The target is a CENP-V/GFA domain-containing protein from Alphaproteobacteria.

Target sequence: MWPGGLPRLQPDGEQAMTTKTGSCLCGARAYEIDGEIDAVWICHCSLCRKASGGNGNAILIVPRSQFRWVRGEDHGVTFALRETYTITRCQTCGTPLPAEADEANIYVTAGTLDVPLGKGIRTHLFCASRADWDKDQDDVRYFDARSTGAG

Starting minibinder sequence: GELSEQERAFFRFFFRQAIYNIKYDLSDLIENATDPDQREALEKLRSYAEELLANAEDPDPDEVFERFLERAAEYDEETAELVRELLREFQ

Here is the predicted structure of the unmutated complex.
């Protein structure tokens, strides 16, 4: 699809108004999403926690027609568990980055977005597998930028 | 309301990953089973997982997991308990 040289069919102005961008930690891999973003979803199963190194795998799903690599499409390394659970990472910095969800869709790791999304996490999957340290607790401290709460 | 196409794809993607991992865990149980009748029951459950992976439509995960347990219990309660443990990761 993208490597096949298909032309972009959307008007530039409309794409600029709805275009979201993302990249890996080192910047070698970067992408654009043109179109409406539905929501963020997160899977909490133990495989997703281990694959992300966090509390789950928070993703967007976008149609393949709305996604394009702008740098480093071939700059990834793919690891596979059982040939169906795959993780593709930047071969320089290790950031987990977008890959095929199915024939029609790309999943996008939400943490790699470079611009505000304006949407929150809508759905939590496999909540019985959430880590016990990930659950809401009393006496949580929040800081904007400083430990004194000066924001 | 109705799930969007993207939300359906999200559930399908991660549900299929769960079924694949259950299939893998069943293969380990099959390899380590010492009772030939239990091994055969586990093999039939793995075949059911393969059927689910071949069928691309949007099953209700709760109904599928109940069906795994029902099929395991048709053999015996011990096998149902083994399967229940496998499914706990995906509840």
């Amino acid at each position: 699809m993208w490597p096949g040289g298909l032309p972009r069919l959307q008007p530039d102005g409309e794409q600029a108004m709805t275009t979201k961008t993302g990249s890996c930690l080192c910047g070698a891999r970067a992408y654009e999403i043109d179109g409406e973003i539905d929501a963020v979803w997160i899977c909490h199963c133990s495989l997703c926690r281990k694959a992300s190194g966090g509390n789950g795998n928070a993703i967007l799903i976008v149609p393949r027609s709305q996604f394009r690599w702008v740098r480093g499409e071939d700059h990834g390394v793919t690891f596979a568990l059982r040939e169906t659970y795959t993780i593709t990472r930047c071969q320089t910095c290790g950031t987990p980055l977008p890959a095929e969800a199915d024939e029609a869709n790309i999943y996008v790791t939400a943490g790699t977005l470079d611009v505000p999304l304006g949407k929150g996490i809508r759905t939590h999957l496999f909540c019985a597998s959430r880590a016990d340290w990930d659950k809401d607790q009393d006496d949580v401290r929040y800081f904007d930028a400083r430990s004194t709460g000066a924001g | 309301g109705e799930l969007s196409e993207q939300e359906r794809a999200f559930f399908r993607f991660f549900f299929r990953q769960a079924i694949y991992n259950i299939k893998y865990d069943l293969s380990d149980l099959i390899e380590n089973a010492t009772d030939p009748d239990q091994r055969e029951a586990l093999e039939k459950l793995r075949s059911y997982a393969e059927e689910l992976l071949a069928n691309a439509e949007d099953p209700d995960p709760d109904e599928v997991f109940e069906r795994f347990l029902e099929r395991a219990a048709e053999y015996d309660e011990e096998t149902a308990e083994l399967v229940r443990e496998l499914l706990r990761e995906f509840q």

All structures here are modelled, and every effect on binding is a computed judgment of the modelled interface, not a measurement.

The first mutant is p.Phe10Lys. Phe10, in the binder's first helix, rests on a hydrophobic patch formed by Trp41, Ile42, Ile59 and Leu125 of the target. The mutant comes out behind the starting design in the prediction. Lysine forms a salt bridge with the target's Asp38 and a hydrogen bond to the backbone of Ala39, and lies along Trp41 and Ile61, but no longer reaches Ile42, Ile59 or Leu125. Polar bonds that must compete with water are probably poor compensation for lost nonpolar packing.

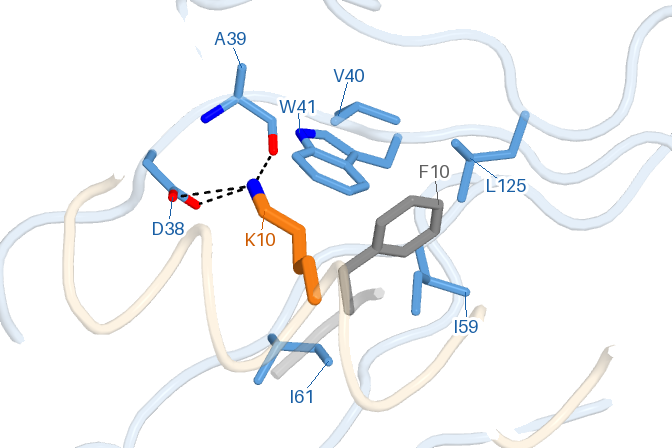
Binder mutation p.Phe10Lys, with the old side chain in gray, the new one in orange, and target residues including Asp38, Trp41, Ile59 and Leu125 in blue. These views use one predicted model apiece and draw its polar contacts as dashes; the description keeps to bonds found in a majority of the models.

Mutant 2, p.Phe90Leu, alters a residue near the end of the binder's fourth helix, where the phenyl ring meets the target's Cys45 and Phe126. Predicted affinity decreases sharply. The binder cannot be placed reliably, so the leucine's contacts are unknown. Since leucine is also hydrophobic, the site may depend on the size or flat face of an aromatic ring.

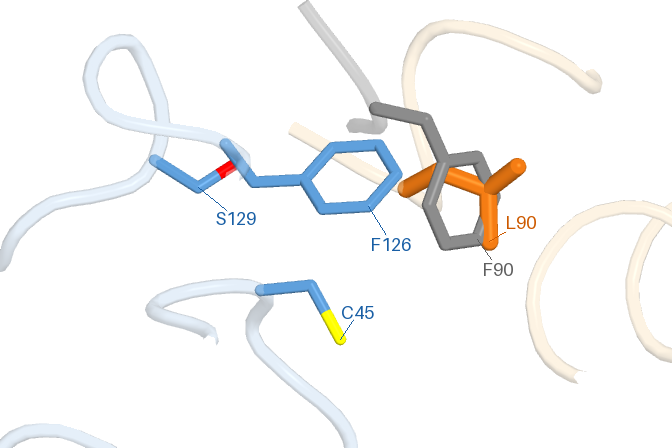
Binder mutation p.Phe90Leu with target residues Cys45, Phe126 and Ser129.

In mutant 3, p.Phe11Ala removes a first-helix ring that lies against Thr123 and Leu125 of the target. Predicted binding is reduced. Again no dependable arrangement of the complex emerges, but a methyl group presumably cannot cover the surface that the ring did.

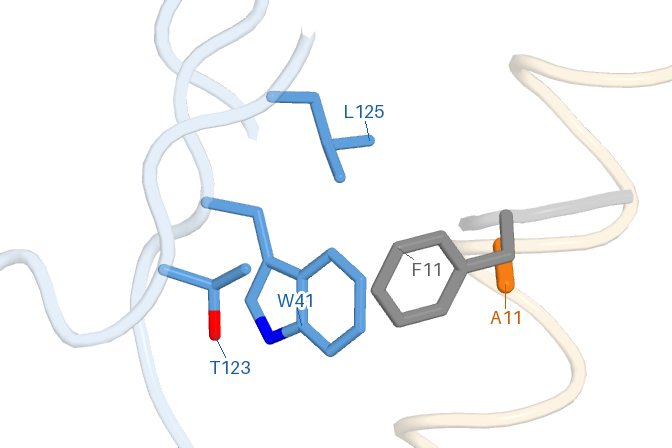
Binder mutation p.Phe11Ala with target residues Trp41, Thr123 and Leu125.

Mutant 4, p.Phe13Tyr + p.Gln17Arg + p.Asn21Trp, changes successive turns of the first helix. Phe13 touches the target's Ala101 and Tyr107. Gln17 leans on the target's Tyr85 and hydrogen-bonds to its backbone, while Asn21 contacts the target's Leu47 and hydrogen-bonds to Arg82. This combination comes out ahead in the prediction and becomes the incumbent.

Tyr13 keeps the same partners, and Arg17 stays on Tyr85 while bonding to the backbone of the target's Thr86. Trp21 spreads across the target's Leu47, Arg82 and Tyr85, and its backbone bonds to Arg82. An indole suits such a site, which offers aliphatic, aromatic and cationic surfaces together, although this mutant alone cannot assign credit among its mutations.

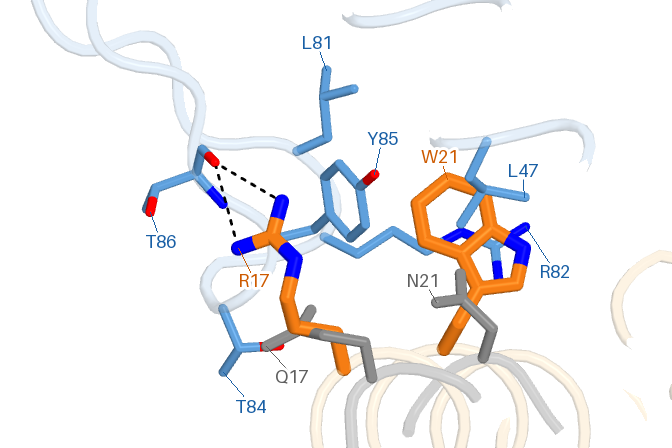
Binder mutations p.Asn21Trp and p.Gln17Arg with target residues including Leu47, Arg82, Tyr85 and Thr86.

Mutant 5 introduces p.Phe10Met into the new incumbent, whose Phe10 still covers the target's Trp41, Ile42, Ile59 and Leu125. Predicted affinity decreases. Methionine retains Trp41 and picks up Leu60 and Ile61, but leaves the other partners, and the binder's Gln6 and Glu7 also lose contacts. Hydrophobicity alone seems insufficient here, perhaps because a flexible, unbranched chain holds this end of the helix less firmly.

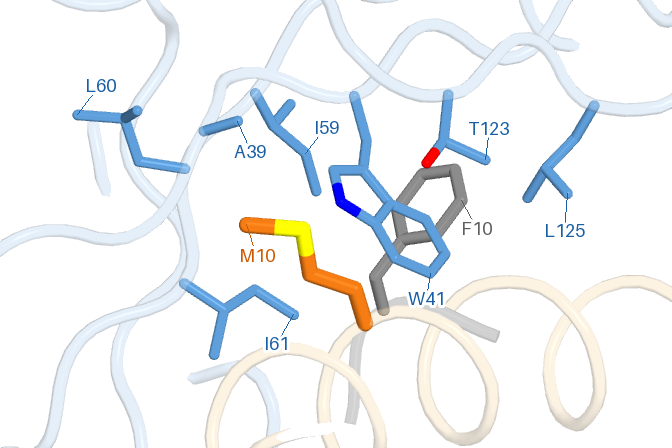
Binder mutation p.Phe10Met with target residues including Trp41, Ile59, Leu60 and Ile61.

Mutant 6, p.Gln6Ile + p.Phe90Ser, alters both ends of the binder. Gln6, early in the first helix, lies on the target's Trp41 and Ile61, and Phe90 sits against its Cys45, Leu47 and Phe126. The mutant falls far behind in the prediction. Ile6 rests against the target's Asp38, an unpromising partner for a hydrocarbon, while Ser90 only grazes Cys45, Ser46 and Leu47. Losing the ring is a likely cause, given mutant 2, but the isoleucine may contribute.

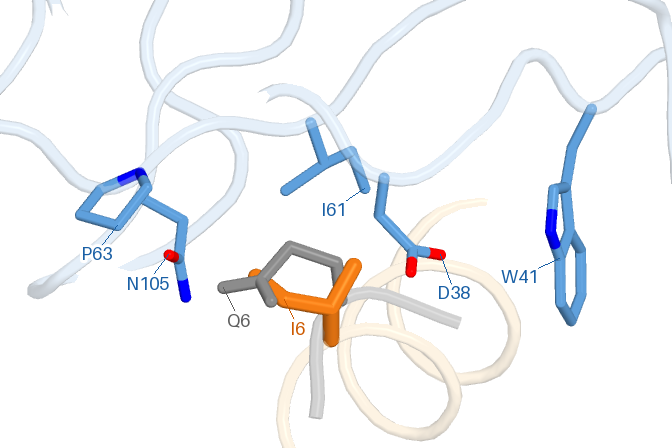
Binder mutation p.Gln6Ile with target residues including Asp38, Trp41 and Ile61.

With p.Phe10Trp, mutant 7 puts a larger ring in place of the one contacting the target's Trp41, Ile42, Ile59 and Leu125. Predicted binding is reduced. Tryptophan touches Trp41, Ile59 and Ile61 but misses Ile42 and Leu125. The binder's Ser4, Gln6 and Phe11 each lose a contact, and new hydrogen bonds from its Tyr24 do not make up the difference. The indole may be too bulky to fit without disturbing its neighbours.

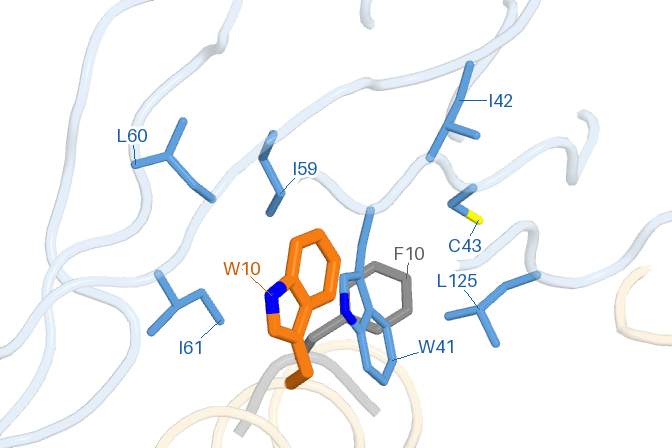
Binder mutation p.Phe10Trp with target residues including Trp41, Ile42, Ile59, Ile61 and Leu125.

Mutant 8, p.Arg17Ala, truncates the side chain that runs along the target's Tyr85 and bonds to the Thr86 backbone. Predicted binding is essentially unchanged, and the incumbent keeps its arginine. Alanine still touches Tyr85, though the hydrogen bond is gone. That bond and the positive charge therefore appear dispensable, which suggests that mutant 4 owes more to its other mutations.

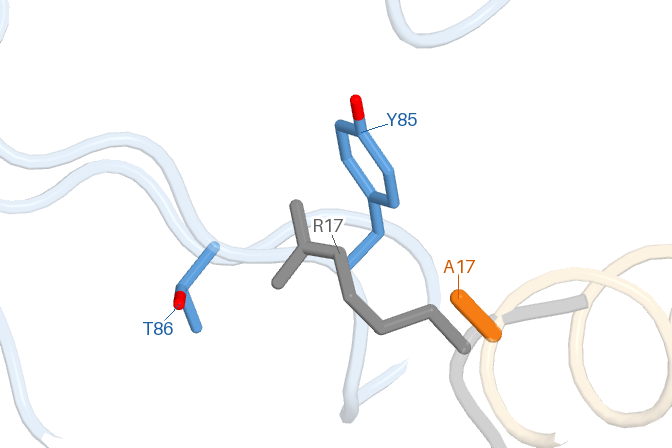
Binder mutation p.Arg17Ala with target residues Tyr85 and Thr86.

Mutant 9 is p.Phe10Ile + p.Gln91Asn. Phe10 occupies the target's Trp41, Ile42, Ile59 and Leu125 patch, and Gln91, the binder's C-terminal residue, uses its backbone to hydrogen-bond with the target's Ala128 and Ser129. Predicted affinity increases, and both mutations pass into the incumbent.

Ile10 fits against the target's Trp41, Ile59, Leu60 and Ile61, whereas Asn91 makes only glancing contact. The start of the binder also resettles, with Leu3, Ser4 and Glu7 gaining contacts on the target's Trp41, Asp38 and Ala39, respectively. Like the other replacements at position 10, isoleucine gives up Ile42 and Leu125, so those contacts are evidently not essential. Its compact, branched shape may match the target's strands better than a flexible chain or a broad indole, but its effect is not separated from that of Asn91.

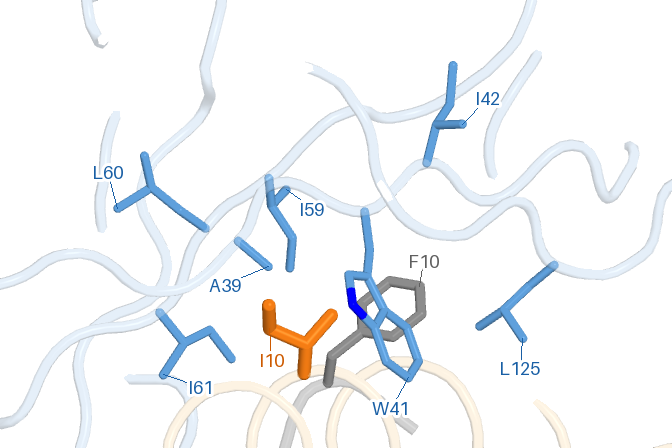
Binder mutation p.Phe10Ile with target residues including Trp41, Ile59, Leu60 and Ile61.

In mutant 10, p.Trp21Tyr exchanges the indole lying across the target's Leu47, Arg82 and Tyr85 for a phenol. The result is a large drop in predicted affinity. Tyrosine still contacts Leu47 and Arg82 and hydrogen-bonds to the latter, but does not reach Tyr85. The full breadth of the fused rings seems to matter, which supports tryptophan as a major contributor to mutant 4.

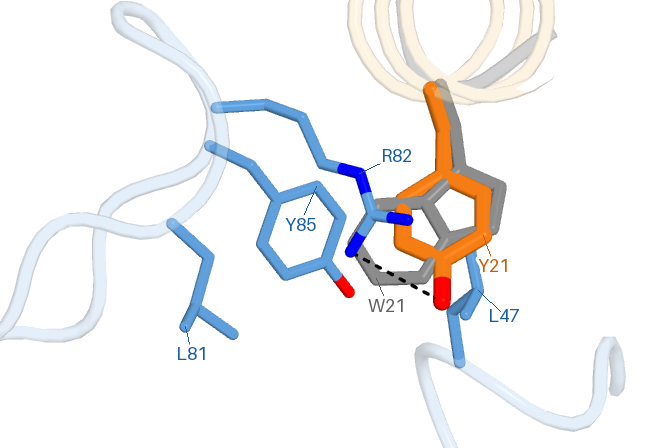
Binder mutation p.Trp21Tyr with target residues Leu47, Leu81, Arg82 and Tyr85.

Mutant 11 combines p.Gln6Met + p.Ile10Val + p.Phe65Met. In the incumbent, Gln6 now hydrogen-bonds to the backbone of the target's Glu36 and Asp38, and Ile10 covers its Trp41, Ile59, Leu60 and Ile61. Phe65, in the binder's third helix, meets the target's Phe126. Predicted binding is greatly reduced.

Met6 gives up the hydrogen bonds and turns toward the target's Ile61, Val62 and Pro63. Val10 is branched like isoleucine but shorter, and misses Leu60. Met65 still touches Phe126, without an aromatic ring of its own. The binder's Ser4 and Glu7 lose contacts as well. Any of these changes could be costly, and they cannot be told apart.

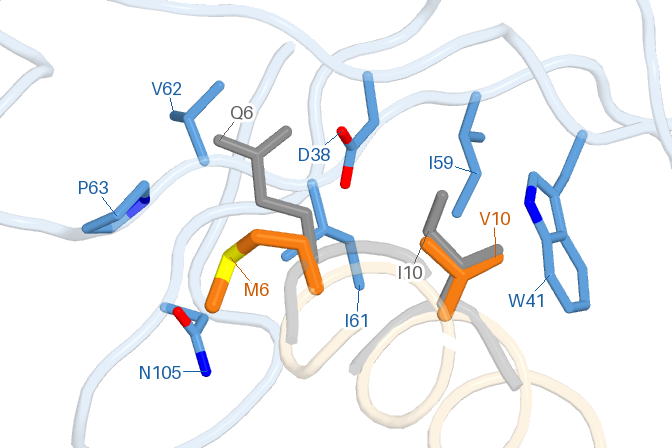
Binder mutations p.Gln6Met and p.Ile10Val with target residues including Asp38, Trp41, Ile59, Ile61 and Pro63.

Mutant 12, p.Glu89Pro, acts at the end of the fourth helix. Glu89 bonds to the target's Ser46 through both side chain and backbone, bonds to Ser129 through its backbone, and touches Leu47. The mutant comes out ahead in the prediction and takes over as incumbent. Proline keeps backbone bonds to both serines and the contact with Leu47, but gains no new partner, so the contacts do not explain the result. Its ring may restrain the backbone just before the binder's Phe90, at a point so near the terminus that little helix can be disrupted.

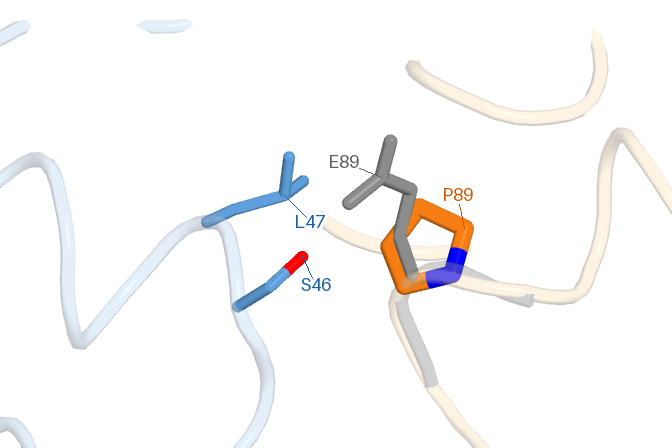
Binder mutation p.Glu89Pro with target residues Ser46 and Leu47.

Mutant 13 carries p.Ala9Ile, at a first-helix position where a methyl group touches the target's Ile61. Predicted affinity decreases steeply. Isoleucine keeps that contact and adds the target's Asn105, but the binder's Leu3 comes away from Trp41 and its Ser4 from Asp38. The larger side chain probably acts as a wedge, displacing the binder's N-terminal segment.

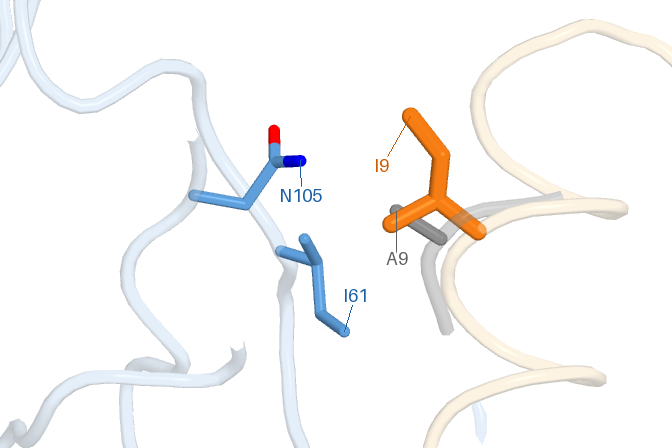
Binder mutation p.Ala9Ile with target residues Ile61 and Asn105.

Mutant 14 is p.Gln6Phe + p.Ala9Met + p.Pro89Asn. Gln6 bonds to the target backbone at Glu36 and Asp38, Ala9 sits against the target's Ile61, and Pro89 engages its Ser46, Leu47 and Ser129. This mutant lands far behind in the prediction, with a placement too uncertain for contacts to be read. Crowding at position 9 would agree with mutant 13, but the loss of the glutamine's hydrogen bonds or the proline's rigidity could also be responsible.

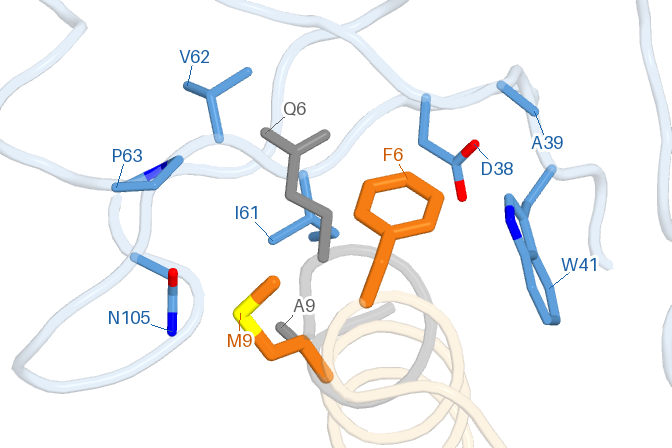
Binder mutations p.Gln6Phe and p.Ala9Met with target residues including Asp38, Trp41, Ile61 and Asn105.

Mutant 15, p.Phe11Leu + p.Phe90Leu, replaces a pair of rings with aliphatic side chains. Phe11 now lies on the target's Trp41, and Phe90 on its Cys45, Leu47 and Phe126. Predicted binding is much reduced. Leu11 still contacts Trp41, and Leu90 keeps Cys45 and Leu47 but loses Phe126. Backbone hydrogen bonds rearrange around the binder's C-terminus, and its Trp21 loses the bond to the target's Arg82. Because p.Phe90Leu is very costly alone in mutant 2, the missing ring against Phe126 is the likeliest cause, and the effect of Leu11 remains unresolved.

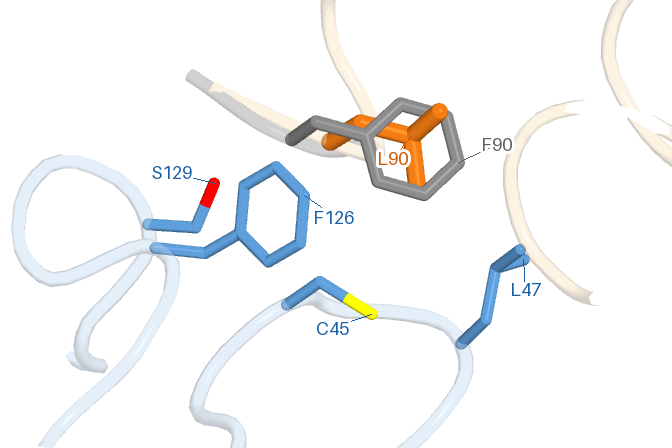
Binder mutation p.Phe90Leu with target residues Cys45, Leu47, Phe126 and Ser129.

The best design overall is mutant 12, which carries p.Phe10Ile + p.Phe13Tyr + p.Gln17Arg + p.Asn21Trp + p.Glu89Pro + p.Gln91Asn. It comes out far ahead of the starting design in the prediction, and its interface is modelled with confidence.

Its sequence is: GELSEQERAIFRYFFRRAIYWIKYDLSDLIENATDPDQREALEKLRSYAEELLANAEDPDPDEVFERFLERAAEYDEETAELVRELLRPFN

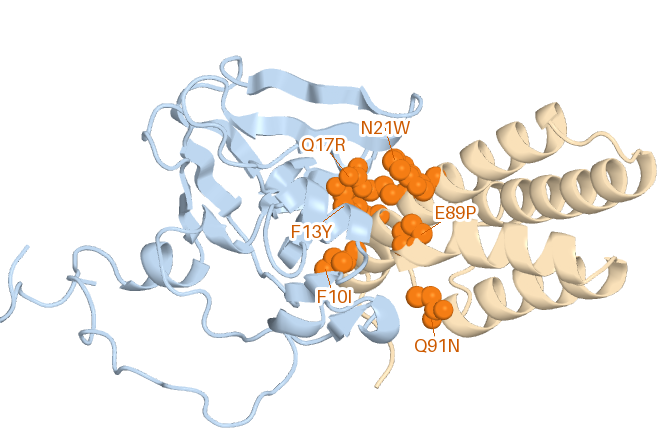
The whole final complex, with the target in pale blue, the binder in pale orange and the side chains that differ from the start as orange spheres.

For this target, the predictions favor a binder with well-fitted nonpolar side chains at three sites. At the first, the target's Trp41, Ile59, Leu60 and Ile61 accept isoleucine at binder position 10, a gain seen only together with Asn91. Phenylalanine is preferred there to lysine, methionine or tryptophan. Beside it, position 9 should stay small and position 11 should keep its ring. Glutamine is the safest choice at position 6, although its hydrophobic replacements are tested only alongside other mutations. The binder's Tyr13 and Phe14 extend this surface toward the target's Tyr107 and Cys43, but their separate contributions are untested.

At the second site, the target's Leu47, Leu81, Arg82 and Tyr85 favor tryptophan at binder position 21, with the binder's Tyr24 and Asp25 also engaging Arg82. Position 17 does about as well with alanine as with arginine. At the third, the target's Cys45, Leu47 and Phe126 favor phenylalanine at position 90, preceded by a proline whose backbone meets Ser46 and Ser129. The predictions argue against shrinking the rings at positions 11, 21 and 90, adding bulk at position 9, and trading hydrophobic packing at position 10 for a salt bridge.